The target is an XRE family transcriptional regulator from Bacillales.

Target sequence: MGVNYLLKVRLKEILESKPEYTQKRLAQETGIQPTTIAEIANNMRTTFNRSHLTKIAKVLQITDMNELFKLDEDE

Starting nanobody, numbered sequentially along its chain: QVQLVESGGGSVQPGGSLRLSCVVSGYTSDIDLMGWFRQVPGKGLEWVSGIIPVFGATYYADSVKGRFTISQDNAKNTVYLQMNSLKPEDTAMYYCAADREIPTNLGDMSYWGKGTQVTVSS

Computed backbone of the complex, before any changes:
Amino acid sequence: MGVNYLLKVRLKEILESKPEYTQKRLAQETGIQPTTIAEIANNMRTTFNRSHLTKIAKVLQITDMNELFKLDEDE
Amino acid sequence: QVQLVESGGGSVQPGGSLRLSCVVSGYTSDIDLMGWFRQVPGKGLEWVSGIIPVFGATYYADSVKGRFTISQDNAKNTVYLQMNSLKPEDTAMYYCAADREIPTNLGDMSYWGKGTQVTVSS
């Protein structure tokens, strides 16, 4: 049996660790739609856009992208 | 069109090591996800490891963590899988796979190699 693995982001956790940042502020600074930011933060998407992730990482000053991603097993 | 060619498979005793290579050719500039999968005859395909080249982010199935290492050499368009402390249960056909997107389900890859056999036995 193959176990499917899901790639997720820790964006919600990261924003909680940065009191100066909200999802709204992140959307404004990245130019990404607020609904898209919310979907990314809640891991609701089926693919990630490289450009979105790059912009988010730059704004949040994330230099180690392994801090942004986590791997879950699909139930 | 993207083509993937695996190499480095072979037979090894338990505890041994092998390094698999996956050479990517064709229109490679847009590859955003690469990974290794394996299949034991008569069983389903199992994801082993993945890398997001632009970010250098690497991921491993629990069954191989600490023993396998995925890496890349962008100058050679090559992804490697270093397999250490091999066990008989690692015996499988190993496939390289790639995608131009970053799917959240790591099994949803668009391009596949033909595979290279790894056999771990006494």

Every structure and every effect on binding described here is computed, not measured.

## Mutant 1

Q: What follows from changing the nanobody's D to V at position 32 (CDR1), T to P at 58 (CDR2) and N to L at 105 (CDR3)?

A: These edits are predicted to impair binding, so the starting nanobody remains the working design. Originally, D32 forms a salt bridge with target R50, T58 has a backbone hydrogen bond to target N66, and N105 rests against target L6. The mutant cannot be placed reliably, though losing the charge opposite R50 is a plausible cost.

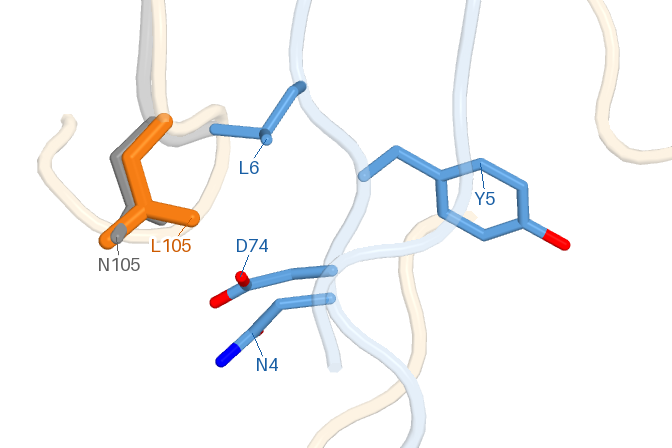
N to L at position 105, with the old side chain gray, the new one orange and target N4, Y5 and L6 blue. Dashes in these pictures mark polar contacts in a single prediction; the text goes by what most predictions agree on, which may be fewer bonds.

## Mutant 2

Q: How does the design fare with F to Y at position 55 and T to I at 58 in CDR2, plus P to G at 103 in CDR3?

A: Binding is predicted to be greatly impaired, and the edits are dropped. F55 normally lies against the target's hydrophobic L53, M65 and F69. A hydroxyl might suit that patch poorly, and glycine might loosen CDR3, but the mutant's pose is too uncertain to tell.

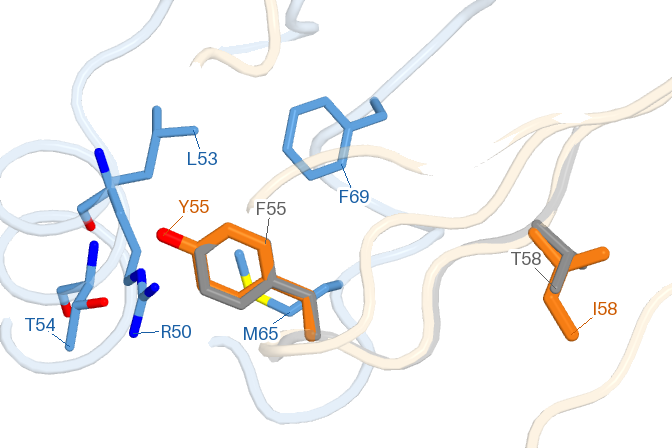
F to Y at position 55 and T to I at 58, overlaid on the earlier pose near target L53, M65 and F69.

## Mutant 3

Q: What about D to L at position 32, with I to W at 52 and F to L at 55 in CDR2?

A: This set is predicted to impair binding severely and is discarded. No dependable pose emerges. The edits remove the charge facing target R50 and reshape two side chains touching target F69, any of which could matter.

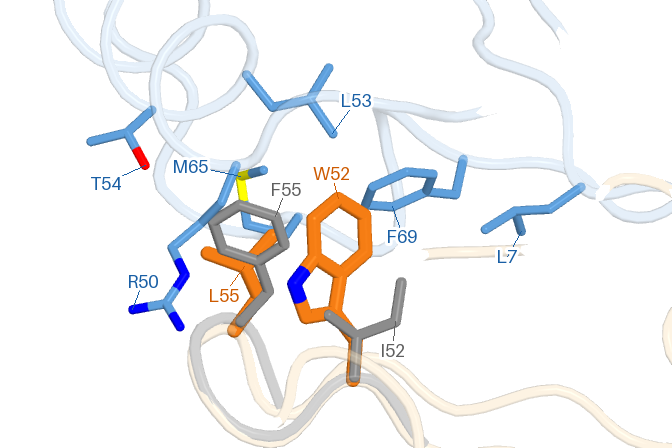
F to L at position 55 and I to W at 52, overlaid on the earlier pose near target L53, M65 and F69.

## Mutant 4

Q: What does P to V at position 103 do alone?

A: It is predicted to improve binding greatly and enters the working design. Like proline, valine only grazes target L7, T46 and T47, so its own contacts do not explain the gain. Binder I102 now reaches target R50, perhaps because removing the proline ring lets CDR3 settle differently.

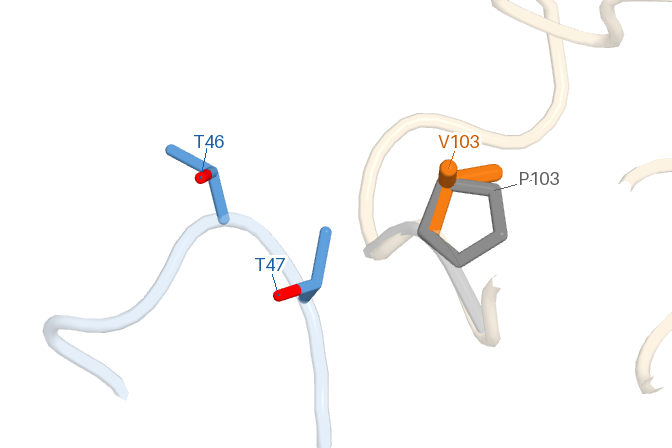
P to V at position 103, beside target T46 and T47.

## Mutant 5

Q: Within CDR1, what comes of S to G at position 29 and D to A at 32?

A: The pair is predicted to impair binding and is not kept. Position 29 loses a faint contact with target R50, and alanine merely brushes the arginine that D32 pairs with. The missing salt bridge is the likelier cause, although neither edit is tested alone.

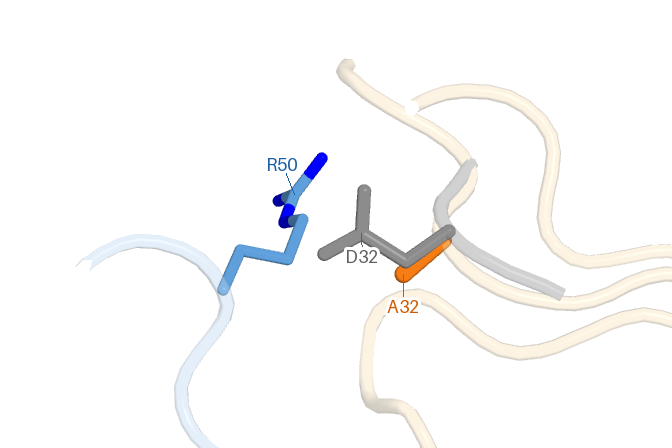
D to A at position 32, beside target R50.

## Mutant 6

Q: What is the effect of T to W at position 104 in CDR3?

A: Predicted binding is sharply impaired, so threonine stays. T104 makes backbone-to-backbone hydrogen bonds with target L7 and T46 and nestles against T46, T47 and F48. The mutant has no reliable pose, which suggests that tryptophan is too bulky where the backbones run so close.

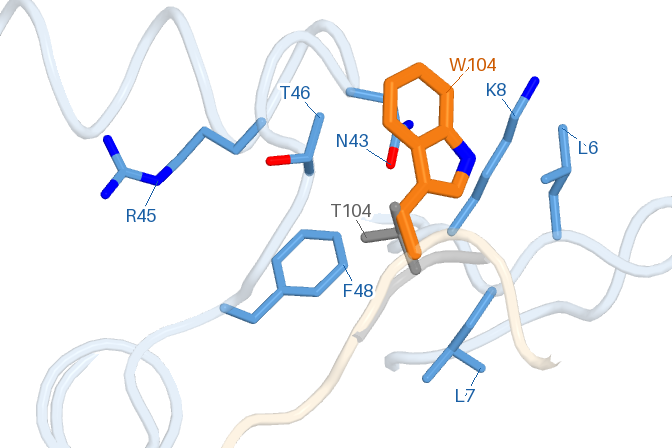
T to W at position 104, among target L6, L7, T46 and F48.

## Mutant 7

Q: What happens with G to R at position 56 in CDR2, T to V at 104 and N to Y at 105?

A: Binding is predicted to be about unchanged, and the working design stands. V104 preserves the backbone pairing with target L7 and T46 and adds contact with L6, but gives up threonine's extra hydrogen bond to T46. Y105 still meets target L6, while R56 only skims target N66. Elsewhere, binder L106 gains target L7 and binder I102 loses target R50, so gains and losses may cancel.

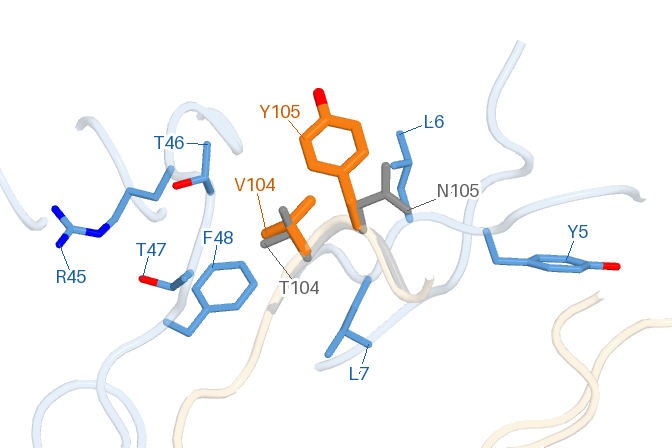
T to V at position 104 and N to Y at 105, near target L6, L7, T46 and F48.

## Mutant 8

Q: How do T to F at position 58 and I to F at 102 in CDR3 fare?

A: They are predicted to impair binding heavily, and neither is retained. I102 pairs its backbone with target F48 and fits against F48 and R50. An aromatic ring may crowd that spot, but the new contacts are uncertain and position 58 could also contribute.

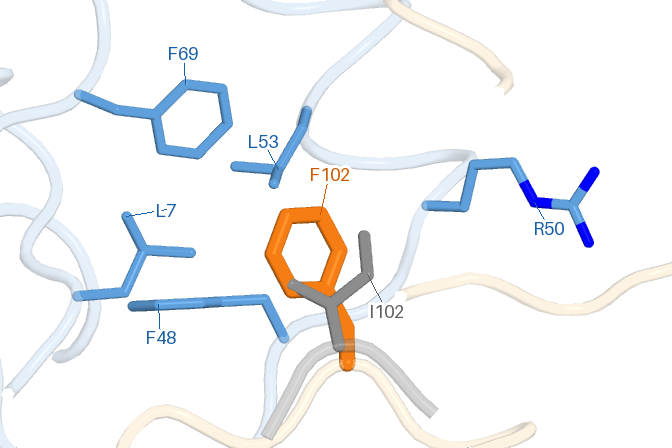
I to F at position 102, near target F48, R50 and L53.

## Mutant 9

Q: What if T to P at position 58 and N to L at 105 are made with D32 intact?

A: The prediction is impaired binding, so both are set aside. L105 keeps the contact with target L6, but P58 loses the backbone hydrogen bond to target N66. Binder F55 and A57 both leave target F69, with A57 shifting to target M65, which hints that proline distorts CDR2.

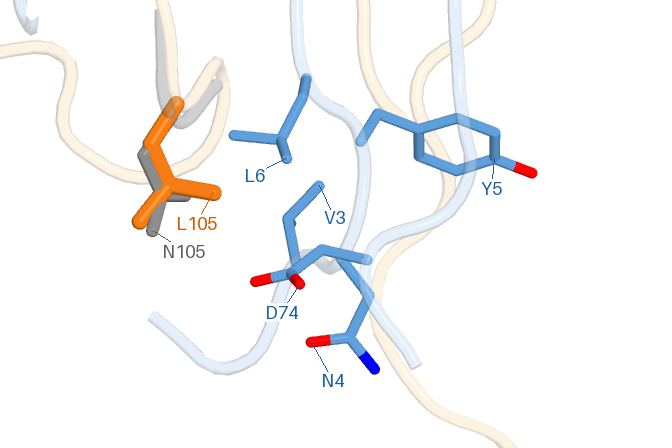
N to L at position 105, beside target N4, Y5 and L6.

## Mutant 10

Q: What results from Y to R at position 59 in CDR2 and V to A at 103?

A: A large impairment of binding is predicted, and the mutant is dropped. Y59 covers target L7, F69 and L71, a nonpolar surface probably ill suited to arginine's charge. Alanine may also undo valine's benefit, and there is no trustworthy pose to help separate the two.

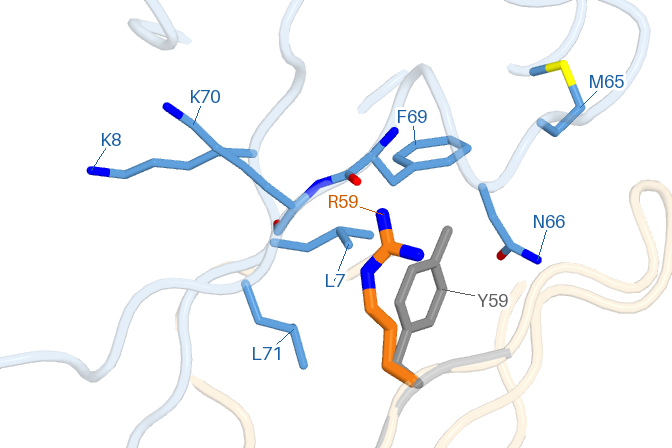
Y to R at position 59, overlaid on the earlier pose near target L7, F69 and L71.

## Mutant 11

Q: What about A to V at position 57 in CDR2, with T to V at 104 and G to F at 107 in CDR3?

A: Together they are predicted to improve binding, and all join the working design. V57 extends alanine's contact with target F69 to M65 and N66. V104 holds its backbone pairing and adds target L6, while F107 reaches target N4 where glycine has no stable partner. The added packing seems to outweigh two lost backbone hydrogen bonds, from binder T58 to target N66 and from binder L106 to target Y5.

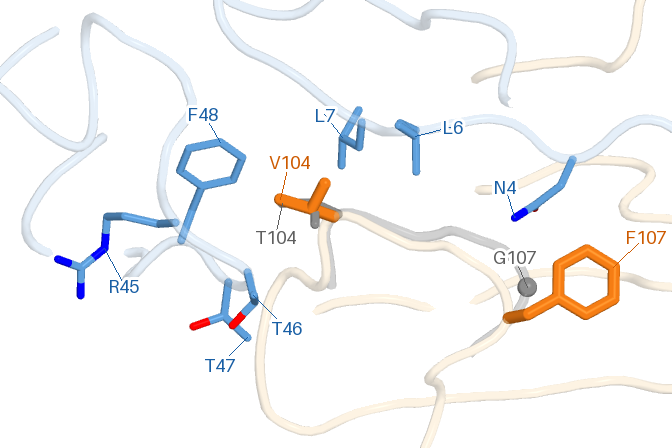
T to V at position 104 and G to F at 107, near target N4, L6, T46 and F48.

## Mutant 12

Q: How does the design respond to V to W at position 54 in CDR2, I to Q at 102 and F to D at 107?

A: Binding is predicted to be strongly impaired, so none carries forward. Beforehand, V54 touches target R50, I102 touches target F48 and R50, and F107 touches target N4. Extra bulk at the first site or polarity at the others could be responsible, but the mutant's placement is unresolved.

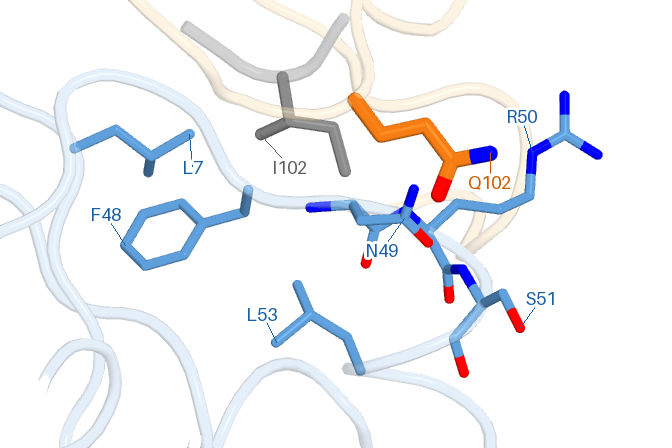
I to Q at position 102, overlaid on the earlier pose near target F48, R50 and L53.

## Mutant 13

Q: What do P to I at position 53 in CDR2 and L to F at 106 in CDR3 bring?

A: They improve predicted binding and are both adopted. Whereas L106 leans on target Y5, F106 lies against target L7 and L71, a hydrophobic pair that plausibly suits its ring. Position 53 has no lasting target contact either way, yet may alter CDR2's shape: binder I52 gains target L7, while binder V57 and Y59 lose target F69.

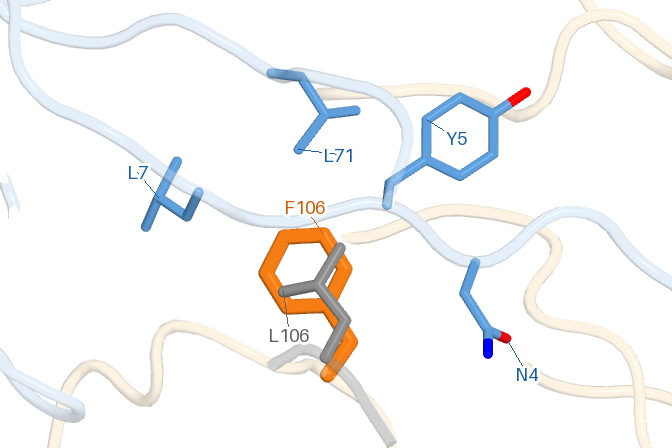
L to F at position 106, among target Y5, L7 and L71.

## Mutant 14

Q: Within CDR3, what follows from E to H at position 101, I to V at 102 and V to L at 104?

A: The trio is predicted to impair binding greatly and is rejected. H101 only grazes target T47, against which E101 sits firmly. V102 trades target R50 for L53, and L104 trades target L6 for L7. The backbone hydrogen bonds survive, suggesting that side-chain fit matters here too.

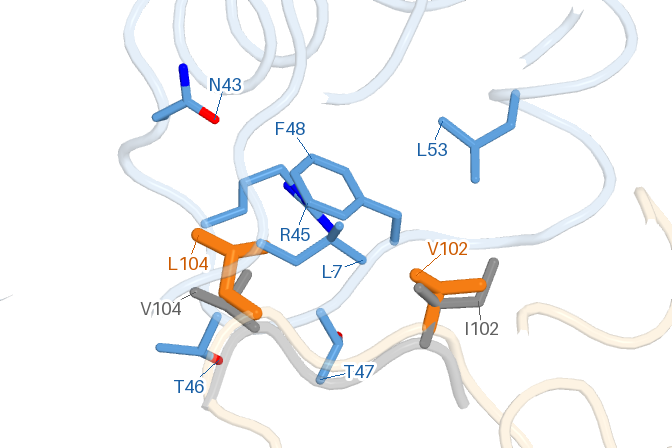
V to L at position 104 and I to V at 102, near target L7, T46, F48 and L53.

## Mutant 15

Q: What is the outcome of S to G at position 29 with I to A at 52?

A: Impaired binding is predicted, leaving the working design as it is. Alanine loses isoleucine's contacts with target L7 and F69, probably leaving a gap over this hydrophobic surface. Glycine gives up only a glancing contact with target R50, though it may share the cost.

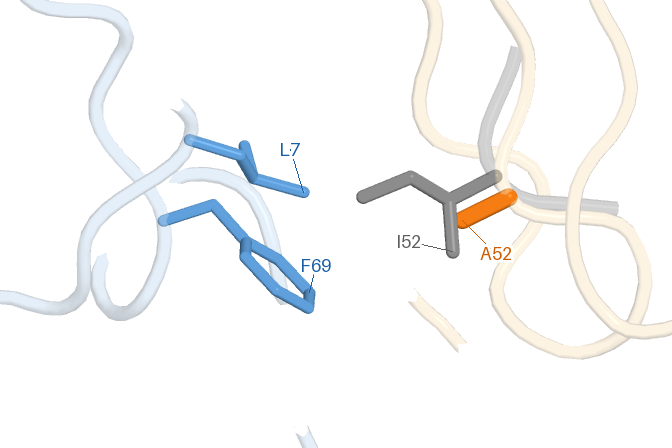
I to A at position 52, beside target L7 and F69.

## Mutant 16

Q: How do D to N at position 32, I to Q at 52 and V to N at 103 fare?

A: They are predicted to impair binding severely and are discarded. The mutant yields no convincing pose. Asparagine lacks the charge to pair with target R50, glutamine replaces a hydrophobic partner of target L7 and F69, and the favorable V103 is gone, so each may contribute.

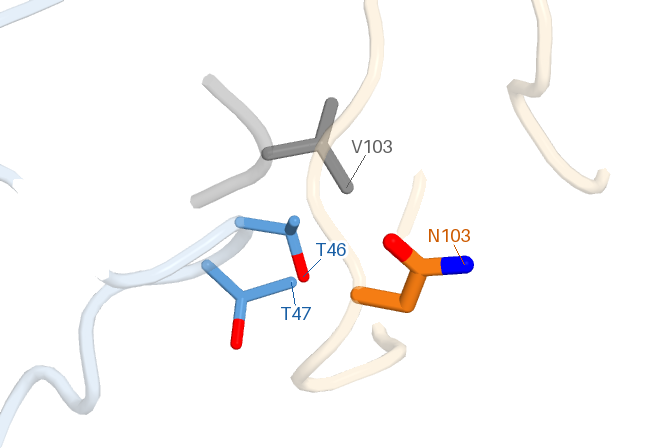
V to N at position 103, overlaid on the earlier pose beside target T46 and T47.

## Mutant 17

Q: What happens with S to A at position 29, D to N at 32 and I to L at 102?

A: Predicted binding is greatly impaired, and nothing is kept. All three positions lose contact with target R50, apart from a light touch by N32 in place of the salt bridge. L102 still meets target F48 but lacks the backbone hydrogen bond. Even conservative edits, it appears, can together unsettle this region.

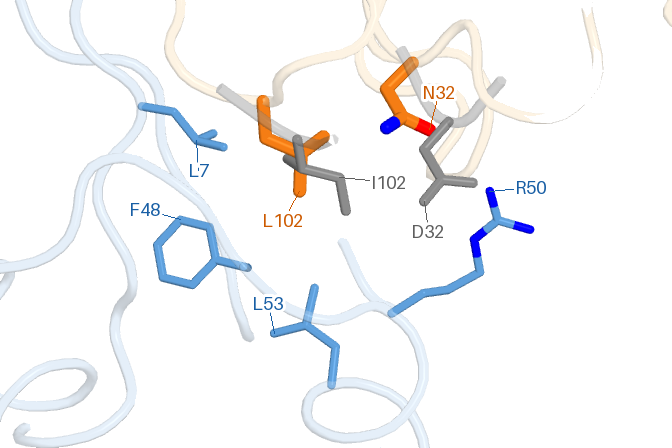
I to L at position 102 and D to N at 32, near target F48 and R50.

## Mutant 18

Q: Within CDR2, what comes of V to A at position 54, F to W at 55 and Y to H at 59?

A: This combination is predicted to improve binding and becomes the working design. W55 retains target L53, M65 and F69 and adds R50, which binder A54 also still touches. H59 keeps target L71, though it and binder I52 lose target L7. Binder V57 regains target F69. The smaller alanine may make room for the broader ring, but no edit is isolated.

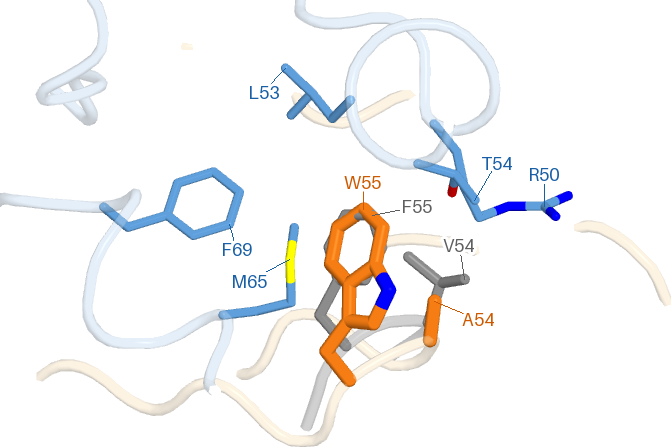
F to W at position 55 and V to A at 54, near target R50, L53, M65 and F69.

## What the target wants

The best design overall is mutant 18, predicted to bind far better than the starting nanobody: QVQLVESGGGSVQPGGSLRLSCVVSGYTSDIDLMGWFRQVPGKGLEWVSGIIIAWGVTHYADSVKGRFTISQDNAKNTVYLQMNSLKPEDTAMYYCAADREIVVNFFDMSYWGKGTQVTVSS

It carries I53, A54, W55, V57 and H59 in CDR2, and V103, V104, F106 and F107 in CDR3.

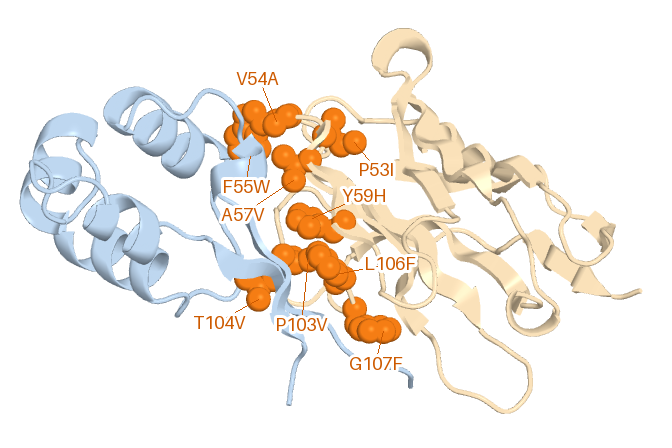
The final complex, with the target pale blue, the binder pale orange and side chains that differ from the start as orange spheres.

The predictions favor a CDR3 that pairs its backbone with the target's, through I102 at target F48 and V104 at target L7 and T46. Compact, beta-branched side chains suit this stretch: isoleucine at 102, valine at 103, and valine or threonine at 104. Valine at 103 is the only gain traced to a single edit.

They also favor hydrophobic cover for target L53, M65 and F69 from binder I52, W55 and V57, and for target L7 and L71 from binder F106. Framework W47 adds contact with target Y5 and L71, and binder D32 supplies a negative charge opposite target R50.

The predictions argue against tryptophan at 104 most directly. They also disfavor removing the charge at 32, replacing I52, T58 or I102, and putting arginine at 59, although these lessons come from combined edits and are less certain.